User: A lysine on a helix of a bacterial ABM domain-containing protein sits where all three VH loops of an antibody Fv meet. How does the Fv engage this site?

Target: MQHVLIIHEVEDYQIWKKVFDRATDIRKKAGEISYQVLKYENEPNKIVHFSVWTSITDAKAFFESPELVKIRKEAGVKAPEFIYLEELESGVL

Starting Fv: VH: QVQLVQSGAEVKKPGASVKVSCKAFGYNFTNYDIHWVRQAPGQGLEWVGWIYPGNGVTNYAQKFQGRVTMTRDTSISTAYMELSRLRSDDTAVYYCARADFFTGIADIWGQGTMVTVSS VL: DIQMTQSPSSVSASVGDRVTIACRASESTGFRLNWYQQRPGKAPQLLIYAATNLQSGVPSRFSGSGSGTDFTLTINSLQPEDFATYYCQQSFTSPTTFGGGTKLEIK

Backbone model:
Amino acid sequence: MQHVLIIHEVEDYQIWKKVFDRATDIRKKAGEISYQVLKYENEPNKIVHFSVWTSITDAKAFFESPELVKIRKEAGVKAPEFIYLEELESGVL
Amino acid sequence: QVQLVQSGAEVKKPGASVKVSCKAFGYNFTNYDIHWVRQAPGQGLEWVGWIYPGNGVTNYAQKFQGRVTMTRDTSISTAYMELSRLRSDDTAVYYCARADFFTGIADIWGQGTMVTVSS
Amino acid sequence: DIQMTQSPSSVSASVGDRVTIACRASESTGFRLNWYQQRPGKAPQLLIYAATNLQSGVPSRFSGSGSGTDFTLTINSLQPEDFATYYCQQSFTSPTTFGGGTKLEIK
């Protein structure tokens, strides 16, 4: 499974979350299968979007699109970092 | 010219299935969504679901989950909607519509396909 | 799901009249509200997208306004070809939903 890790600070979590939820269809269409929304323990506006994707190539095209640049601006995203990952192993203990 | 051309009218009995086709012309079929919207006689518009032809990903209205299947054949620029276990209240005109990937705005509609379900 | 309520369900008007049609969403849709015209026996056609933007080829007598939950379609100086049913649609969140329609009839 291929993963995308996005680490960014947001101006306001509630505003970001509304935009994030609204984008559900376009993320699903682009190939996002599942996601987690996480925050830093001590930085309440440092938000992590960790997701499983059908294709890293498609995920890159999606997140780099002009439309997503505009969406991140609307969401109040600051200094986003995009990390594209291939799964080596997963398990349940 | 950009257009969507749908298959012809169908008459079915309750319990049967119907498969409606929607052929796209004049644009890159894999760059836009295809939405399916139905309209019962004298009634309003009801969203059934969408398919993205680029990769075949679908999203169905909860009401149709388990009875509808949307597919596409990119080699002939054609989308399909199959509805199973038909009942009389499935009688409607079924439209396909091209919609923008990001906004969902439906700018081009097919002519509609009348599906009649009667015993 | 976001429910869309149109009012009135029908309206009678004369050529040259100004008509307004309302669409109310059960929760905010931002500006992602579209309007469609459906003439009898025909497929819907996009009139207005994103609340206020006229689709190419739509006459300037049509206008859209509103945001959030309250939206209005206005037709200035009604023409004979404008007698049709009008639908609003929110494209803000899944699932997309339509209003019940407003039938505009000649008086």

Expert: All structures and outcomes here are computed predictions, untested by experiment. Numbering is sequential along each chain, and residues without VH or VL belong to the target.

That lysine, Lys29, forms a salt bridge with VH Asp33 and lies against VH Trp50, VH Tyr52 and VH Phe101. Nearby Asp25 takes hydrogen bonds from both chains. VH Phe102 rests on Ile26, Phe62, Glu67 and Leu68, and VL Phe92 on Arg22.

User: Should VH D33L with VH N59H go into the affinity-maturation round?

Expert: No; the pair is predicted to undermine binding severely. The mutant cannot be placed reliably on the target. Leucine cannot keep the salt bridge to Lys29, and histidine may disturb the hydrogen bonds to Asp25 and Lys28, so either could be responsible.

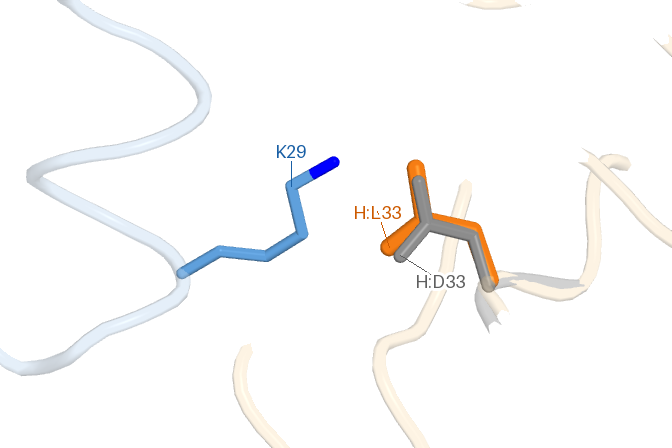
VH D33L beside Lys29, overlaid on the earlier pose, with the old side chain gray, the new orange and target residues blue. Only one of the repeated predictions is pictured each time, with dashes for its possible hydrogen bonds; only those that persist from model to model count as bonds in the text.

User: Does VH F102W with VL R32F favour binding or disfavour it?

Expert: It favours binding in the predictions, and this mutant becomes the template for further changes. VH Trp102 keeps Ile26, Phe62 and Glu67, exchanging Leu68 for Ser65. VL Phe32 lies against Arg22, whereas the arginine it replaces has no stable partner, and VH Trp50 gains Lys28. Replacing a positive charge near Arg22 with a ring plausibly helps, though the credit cannot be divided.

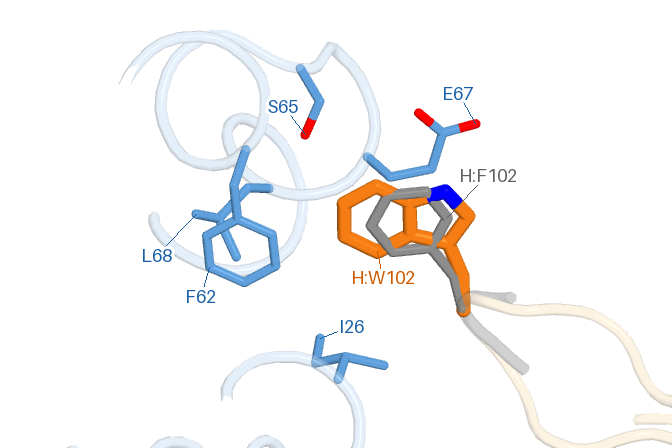
VH F102W among Ile26, Phe62, Ser65, Glu67 and Leu68.

User: Would you expect VH F101E with VL S94H to destabilise the complex?

Expert: Yes, strong destabilisation is expected, with no dependable pose. In the template, VH Phe101 covers Ile26 and Lys29, and VL Ser94 hydrogen-bonds to Asp25. Glutamate probably suits that nonpolar contact poorly, and histidine may not fit where serine does.

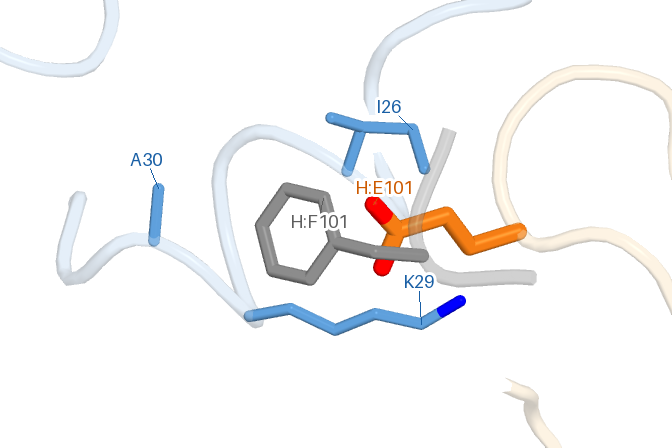
VH F101E beside Ile26, Lys29 and Ala30.

User: Should VH F101E go forward with VL F32E instead?

Expert: No; predicted binding is far weaker, and again no reliable pose emerges. The rings against Ile26, Lys29 and Arg22 are gone. Acids near lysine and arginine look attractive, but those long side chains also offer packing surface, which may matter more here.

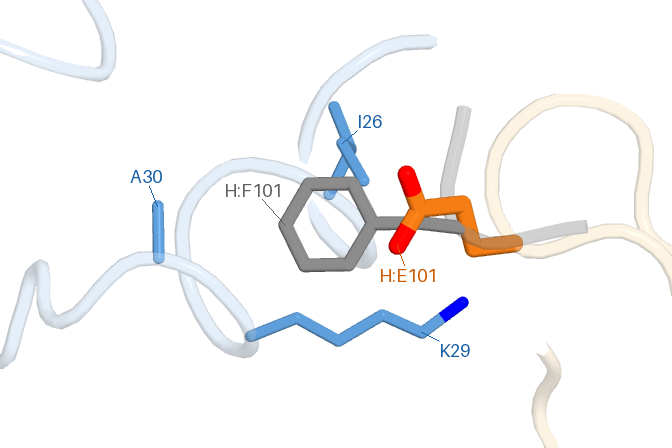
VH F101E with Ile26, Lys29 and Ala30.

User: Does VH T58D with VH F101L favour binding or disfavour it?

Expert: It disfavours binding, as modelled. Both positions keep their backbone hydrogen bonds, to Lys28 and Lys29 respectively, but VH Leu101 loses the packing against Ile26 and Lys29. VH Trp50 also loses Lys28, VH Asn59 its bond to Asp25, and VH Trp102 its contact with Ser65, suggesting a wider loosening.

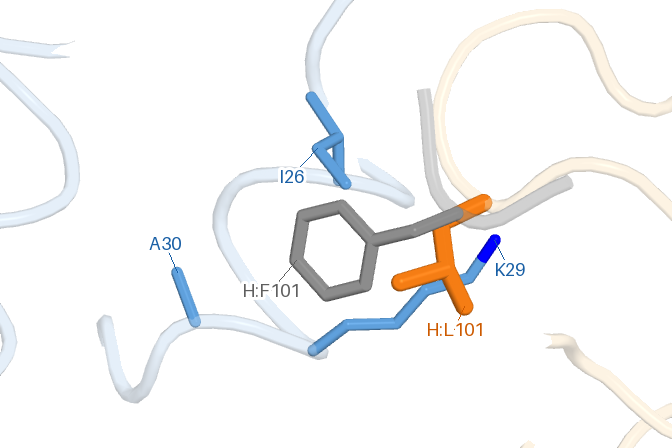
VH F101L beside Ile26, Lys29 and Ala30.

User: Would you expect VH N59R with VL T96Y to destabilise the complex?

Expert: No, the complex is predicted to be stabilised, and this becomes the template. VH Arg59 replaces hydrogen bonds to Asp25 and Lys28 with a salt bridge to Asp25. VL Tyr96 adds a hydrogen bond to that aspartate, which the shorter threonine lacks. Together they apparently outweigh having arginine close to the positive Lys28.

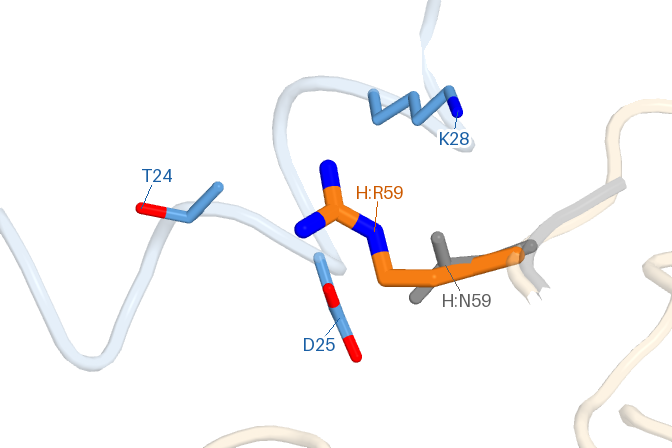
VH N59R beside Thr24, Asp25 and Lys28.

User: Should VH Y52L with VH T58R go into the maturation round?

Expert: Optional; predicted binding is about the same, so the template stays. VH Leu52 lies against Lys29 as tyrosine does, suggesting that a ring is dispensable there. VH Arg58 only grazes Lys28, giving up threonine's backbone hydrogen bond.

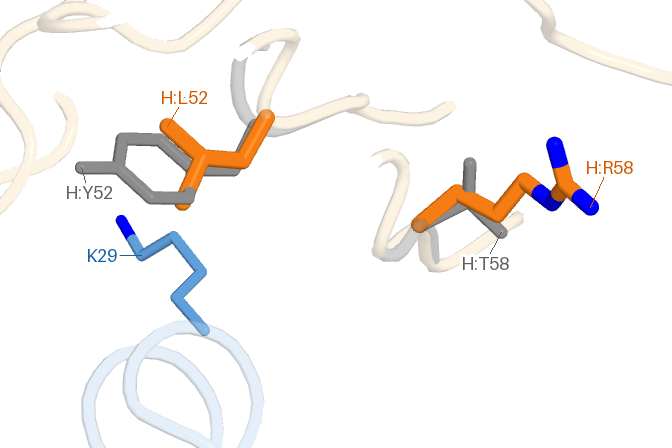
VH Y52L and VH T58R, shown with Lys29.

User: Does VH F101R with VL F92H favour binding or disfavour it?

Expert: It is predicted to disfavour binding. VH Arg101 keeps the backbone bond to Lys29 but loses the ring's packing against Ile26 and Lys29, while VH Trp102 loses Ser65 and Ile71. VL His92 retains Lys18 and Arg22, so the visible losses lie in VH.

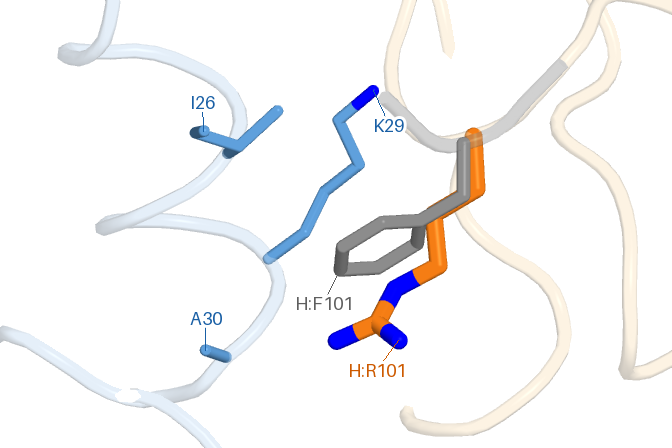
VH F101R beside Ile26, Lys29 and Ala30.

User: Would you expect VH N55E with VL E27Y to destabilise the complex?

Expert: Yes, the modelled complex is greatly destabilised, and the pose shifts. VH Asn55 hydrogen-bonds to the backbone of Lys29; glutamate loses that bond and sits near the target's Asp58, probably repelling it. VL position 27 makes no lasting contact in either form.

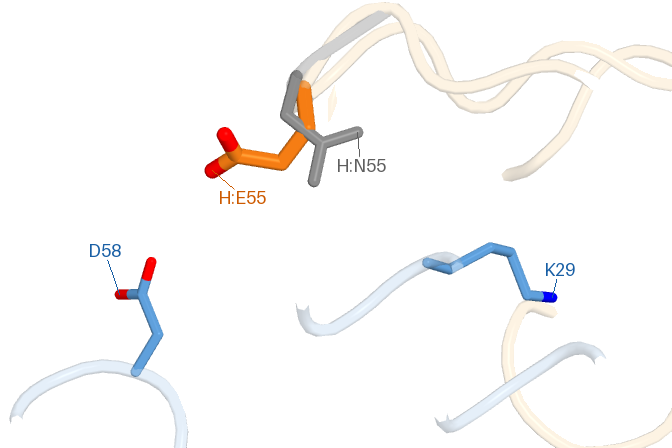
VH N55E with the target's Lys29 and Asp58.

User: Should VH Y52D with VL Y96H go forward?

Expert: No; computed binding falls sharply, and the pose is uncertain. Aspartate probably cannot cover Lys29 as tyrosine or leucine does, and the shorter VL His96 may miss the hydrogen bond to Asp25.

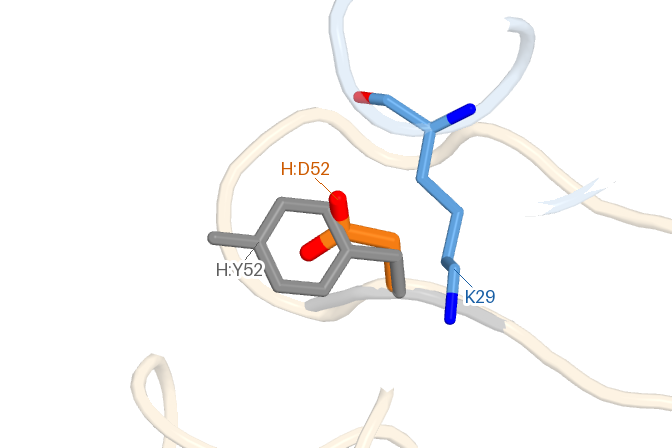
VH Y52D beside Lys29, overlaid on the earlier pose.

User: Does VH Y52E with VH R59H favour binding or disfavour it?

Expert: It strongly disfavours predicted binding, leaving no trustworthy pose. The mutant removes a ring from Lys29 and replaces the arginine that pairs with Asp25. Mostly neutral histidine is probably a poor substitute in that salt bridge.

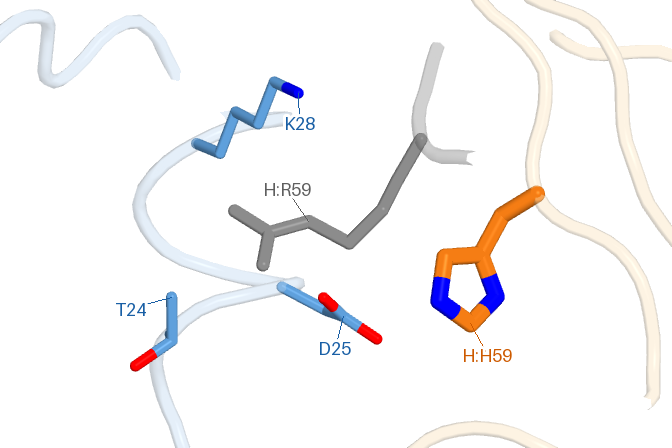
VH R59H beside Thr24, Asp25 and Lys28.

User: Would you expect VH F101L with VL S28Y to destabilise the complex?

Expert: Yes, a less stable complex is expected. VH Leu101 again keeps its backbone bond without packing against Ile26 and Lys29, and VH Trp102 loses Ser65. VL Tyr28 rests on Lys18, which serine only brushes, but that apparently does not compensate.

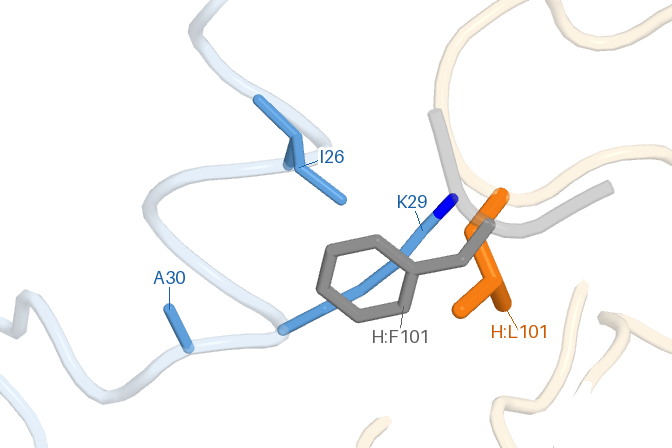
VH F101L with Ile26, Lys29 and Ala30.

User: Should VH G104L with VL S91T go into the maturation round?

Expert: Yes; the pair is predicted to boost binding and joins the template. Two positions without stable contacts now engage Arg22, VH Leu104 by packing and VL Thr91 through a backbone hydrogen bond. VH Val57 gains packing with Lys29 and VH Arg59 with Lys28, while VH Thr58 loses its bond to Lys28. Enclosing Arg22 more fully may explain the gain.

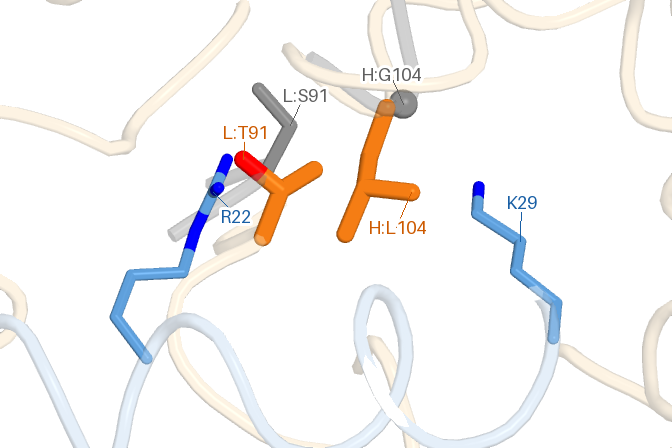
VH G104L and VL S91T with Arg22 and Lys29.

User: Does VH R59K with VH F101Q favour binding or disfavour it?

Expert: It heavily disfavours binding in the predictions. VH Lys59 preserves the salt bridge to Asp25, though not the packing against it. VH Gln101 keeps only its backbone bond, losing packing with Ile26, Lys29 and Ala30, which seems the likelier cause. VH Trp50 loses Lys28, while VH Thr58 bonds to it again.

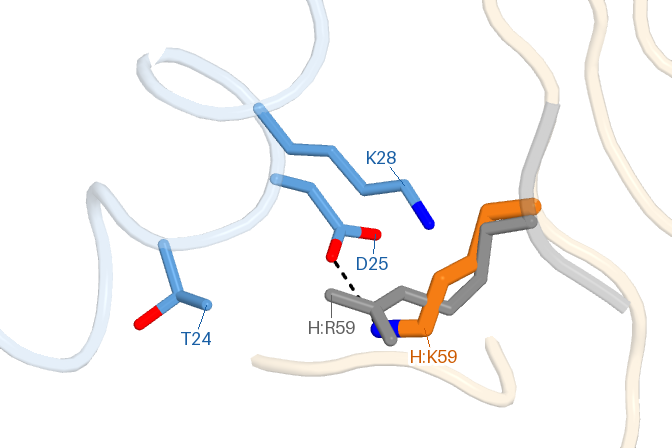
VH R59K beside Thr24, Asp25 and Lys28.

User: Would you expect VH T103E with VL F92L to destabilise the complex?

Expert: Yes, destabilisation is predicted. VL Leu92 still touches Arg22, but the backbone hydrogen bonds from VH positions 102 and 103 to Arg22 disappear. Glutamate finds no stable partner and may unsettle the loop.

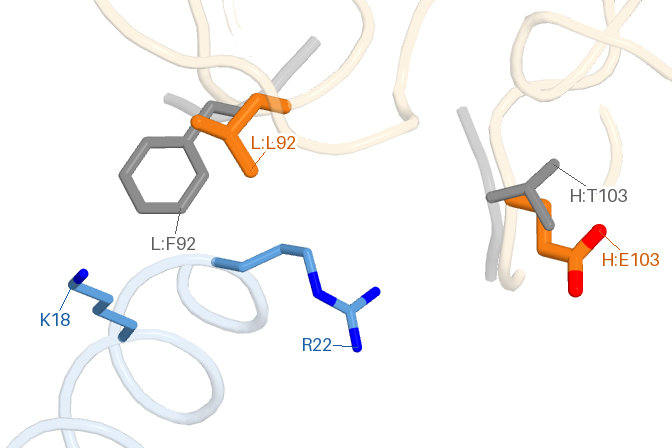
VL F92L and VH T103E with Lys18 and Arg22.

User: Should VH R59N with VH W102F go forward?

Expert: No; restoring these starting residues greatly undermines predicted binding. The salt bridge to Asp25 becomes a hydrogen bond, and VH Phe102 loses Ile26, Ser65, Ile71 and the backbone bond to Arg22. VH Thr58 regains Lys28, but VH Trp50 loses it, VH Phe101 loses Ile26 and VL Ser94 loses Asp25. The larger residues may therefore support their neighbours too.

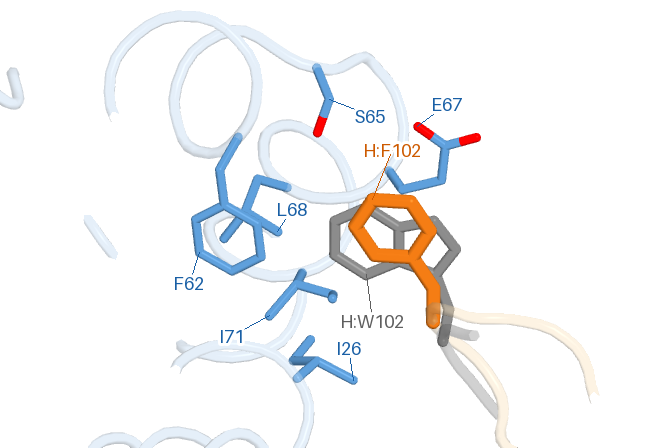
VH W102F among Ile26, Phe62, Ser65, Glu67, Leu68 and Ile71.

User: Does VH W50N with VL F92D favour binding or disfavour it?

Expert: It disfavours modelled binding by a wide margin, and no convincing pose remains. In the template, VH Trp50 hydrogen-bonds to Asp25 and spans Asp25, Lys28 and Lys29, while VL Phe92 rests on Arg22. Two small polar side chains probably cannot replace that much surface.

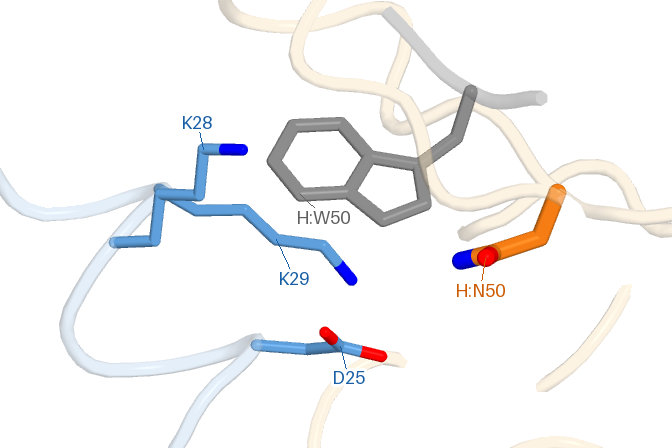
VH W50N beside Asp25, Lys28 and Lys29.

User: Would you expect VH W102V with VL F32D to destabilise the complex?

Expert: Yes, the complex is predicted to be far less stable. Of tryptophan's contacts, VH Val102 keeps only Glu67, and neighbouring contacts with Arg22 and Ile26 vanish too. VL Asp32 trades ring packing for a salt bridge with Arg22, apparently too little to offset uncovering the hydrophobic patch.

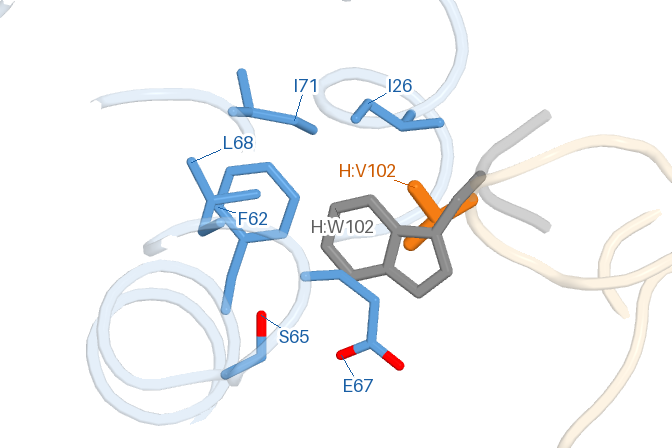
VH W102V among Ile26, Phe62, Ser65, Glu67, Leu68 and Ile71.

User: Which design comes out best, and what does this target want from a binder?

Expert: The best carries VH N59R, F102W and G104L with VL R32F, S91T and T96Y. Its interface is confidently modelled, and its predicted binding is far better than that of the starting Fv.

Final Fv: VH: QVQLVQSGAEVKKPGASVKVSCKAFGYNFTNYDIHWVRQAPGQGLEWVGWIYPGNGVTRYAQKFQGRVTMTRDTSISTAYMELSRLRSDDTAVYYCARADFWTLIADIWGQGTMVTVSS VL: DIQMTQSPSSVSASVGDRVTIACRASESTGFFLNWYQQRPGKAPQLLIYAATNLQSGVPSRFSGSGSGTDFTLTINSLQPEDFATYYCQQTFTSPYTFGGGTKLEIK

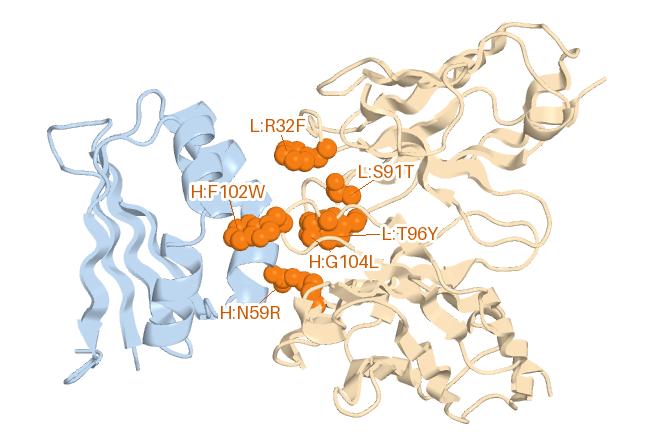
The whole final complex, with the target pale blue, the Fv pale orange and side chains that differ from the start as orange spheres.

Because the changes come in pairs, preferences at single positions are inferences. The predictions favour large rings in the third VH loop: VH Phe101 over Ile26, Lys29 and Ala30, and VH Trp102 on the patch formed by Ile26, Phe62, Leu68 and Ile71.

They also favour surrounding each central charge with both polar partners and packing. For Lys29, that means the acid of VH Asp33, nonpolar cover at VH 50 and 52, and VH Asn55 bonding to its backbone. For Asp25, it means the salt bridge from VH Arg59 and hydrogen bonds from VH Trp50, VL Ser94 and VL Tyr96. For Arg22, it means backbone hydrogen bonds and hydrophobic side chains at VH 104, VL 32 and VL 92.

The predictions argue against shrinking the rings at VH 50, 101 and 102, placing an acid at VH 55 near the target's Asp58, and trading a packing residue for an acid merely because a lysine or arginine is nearby.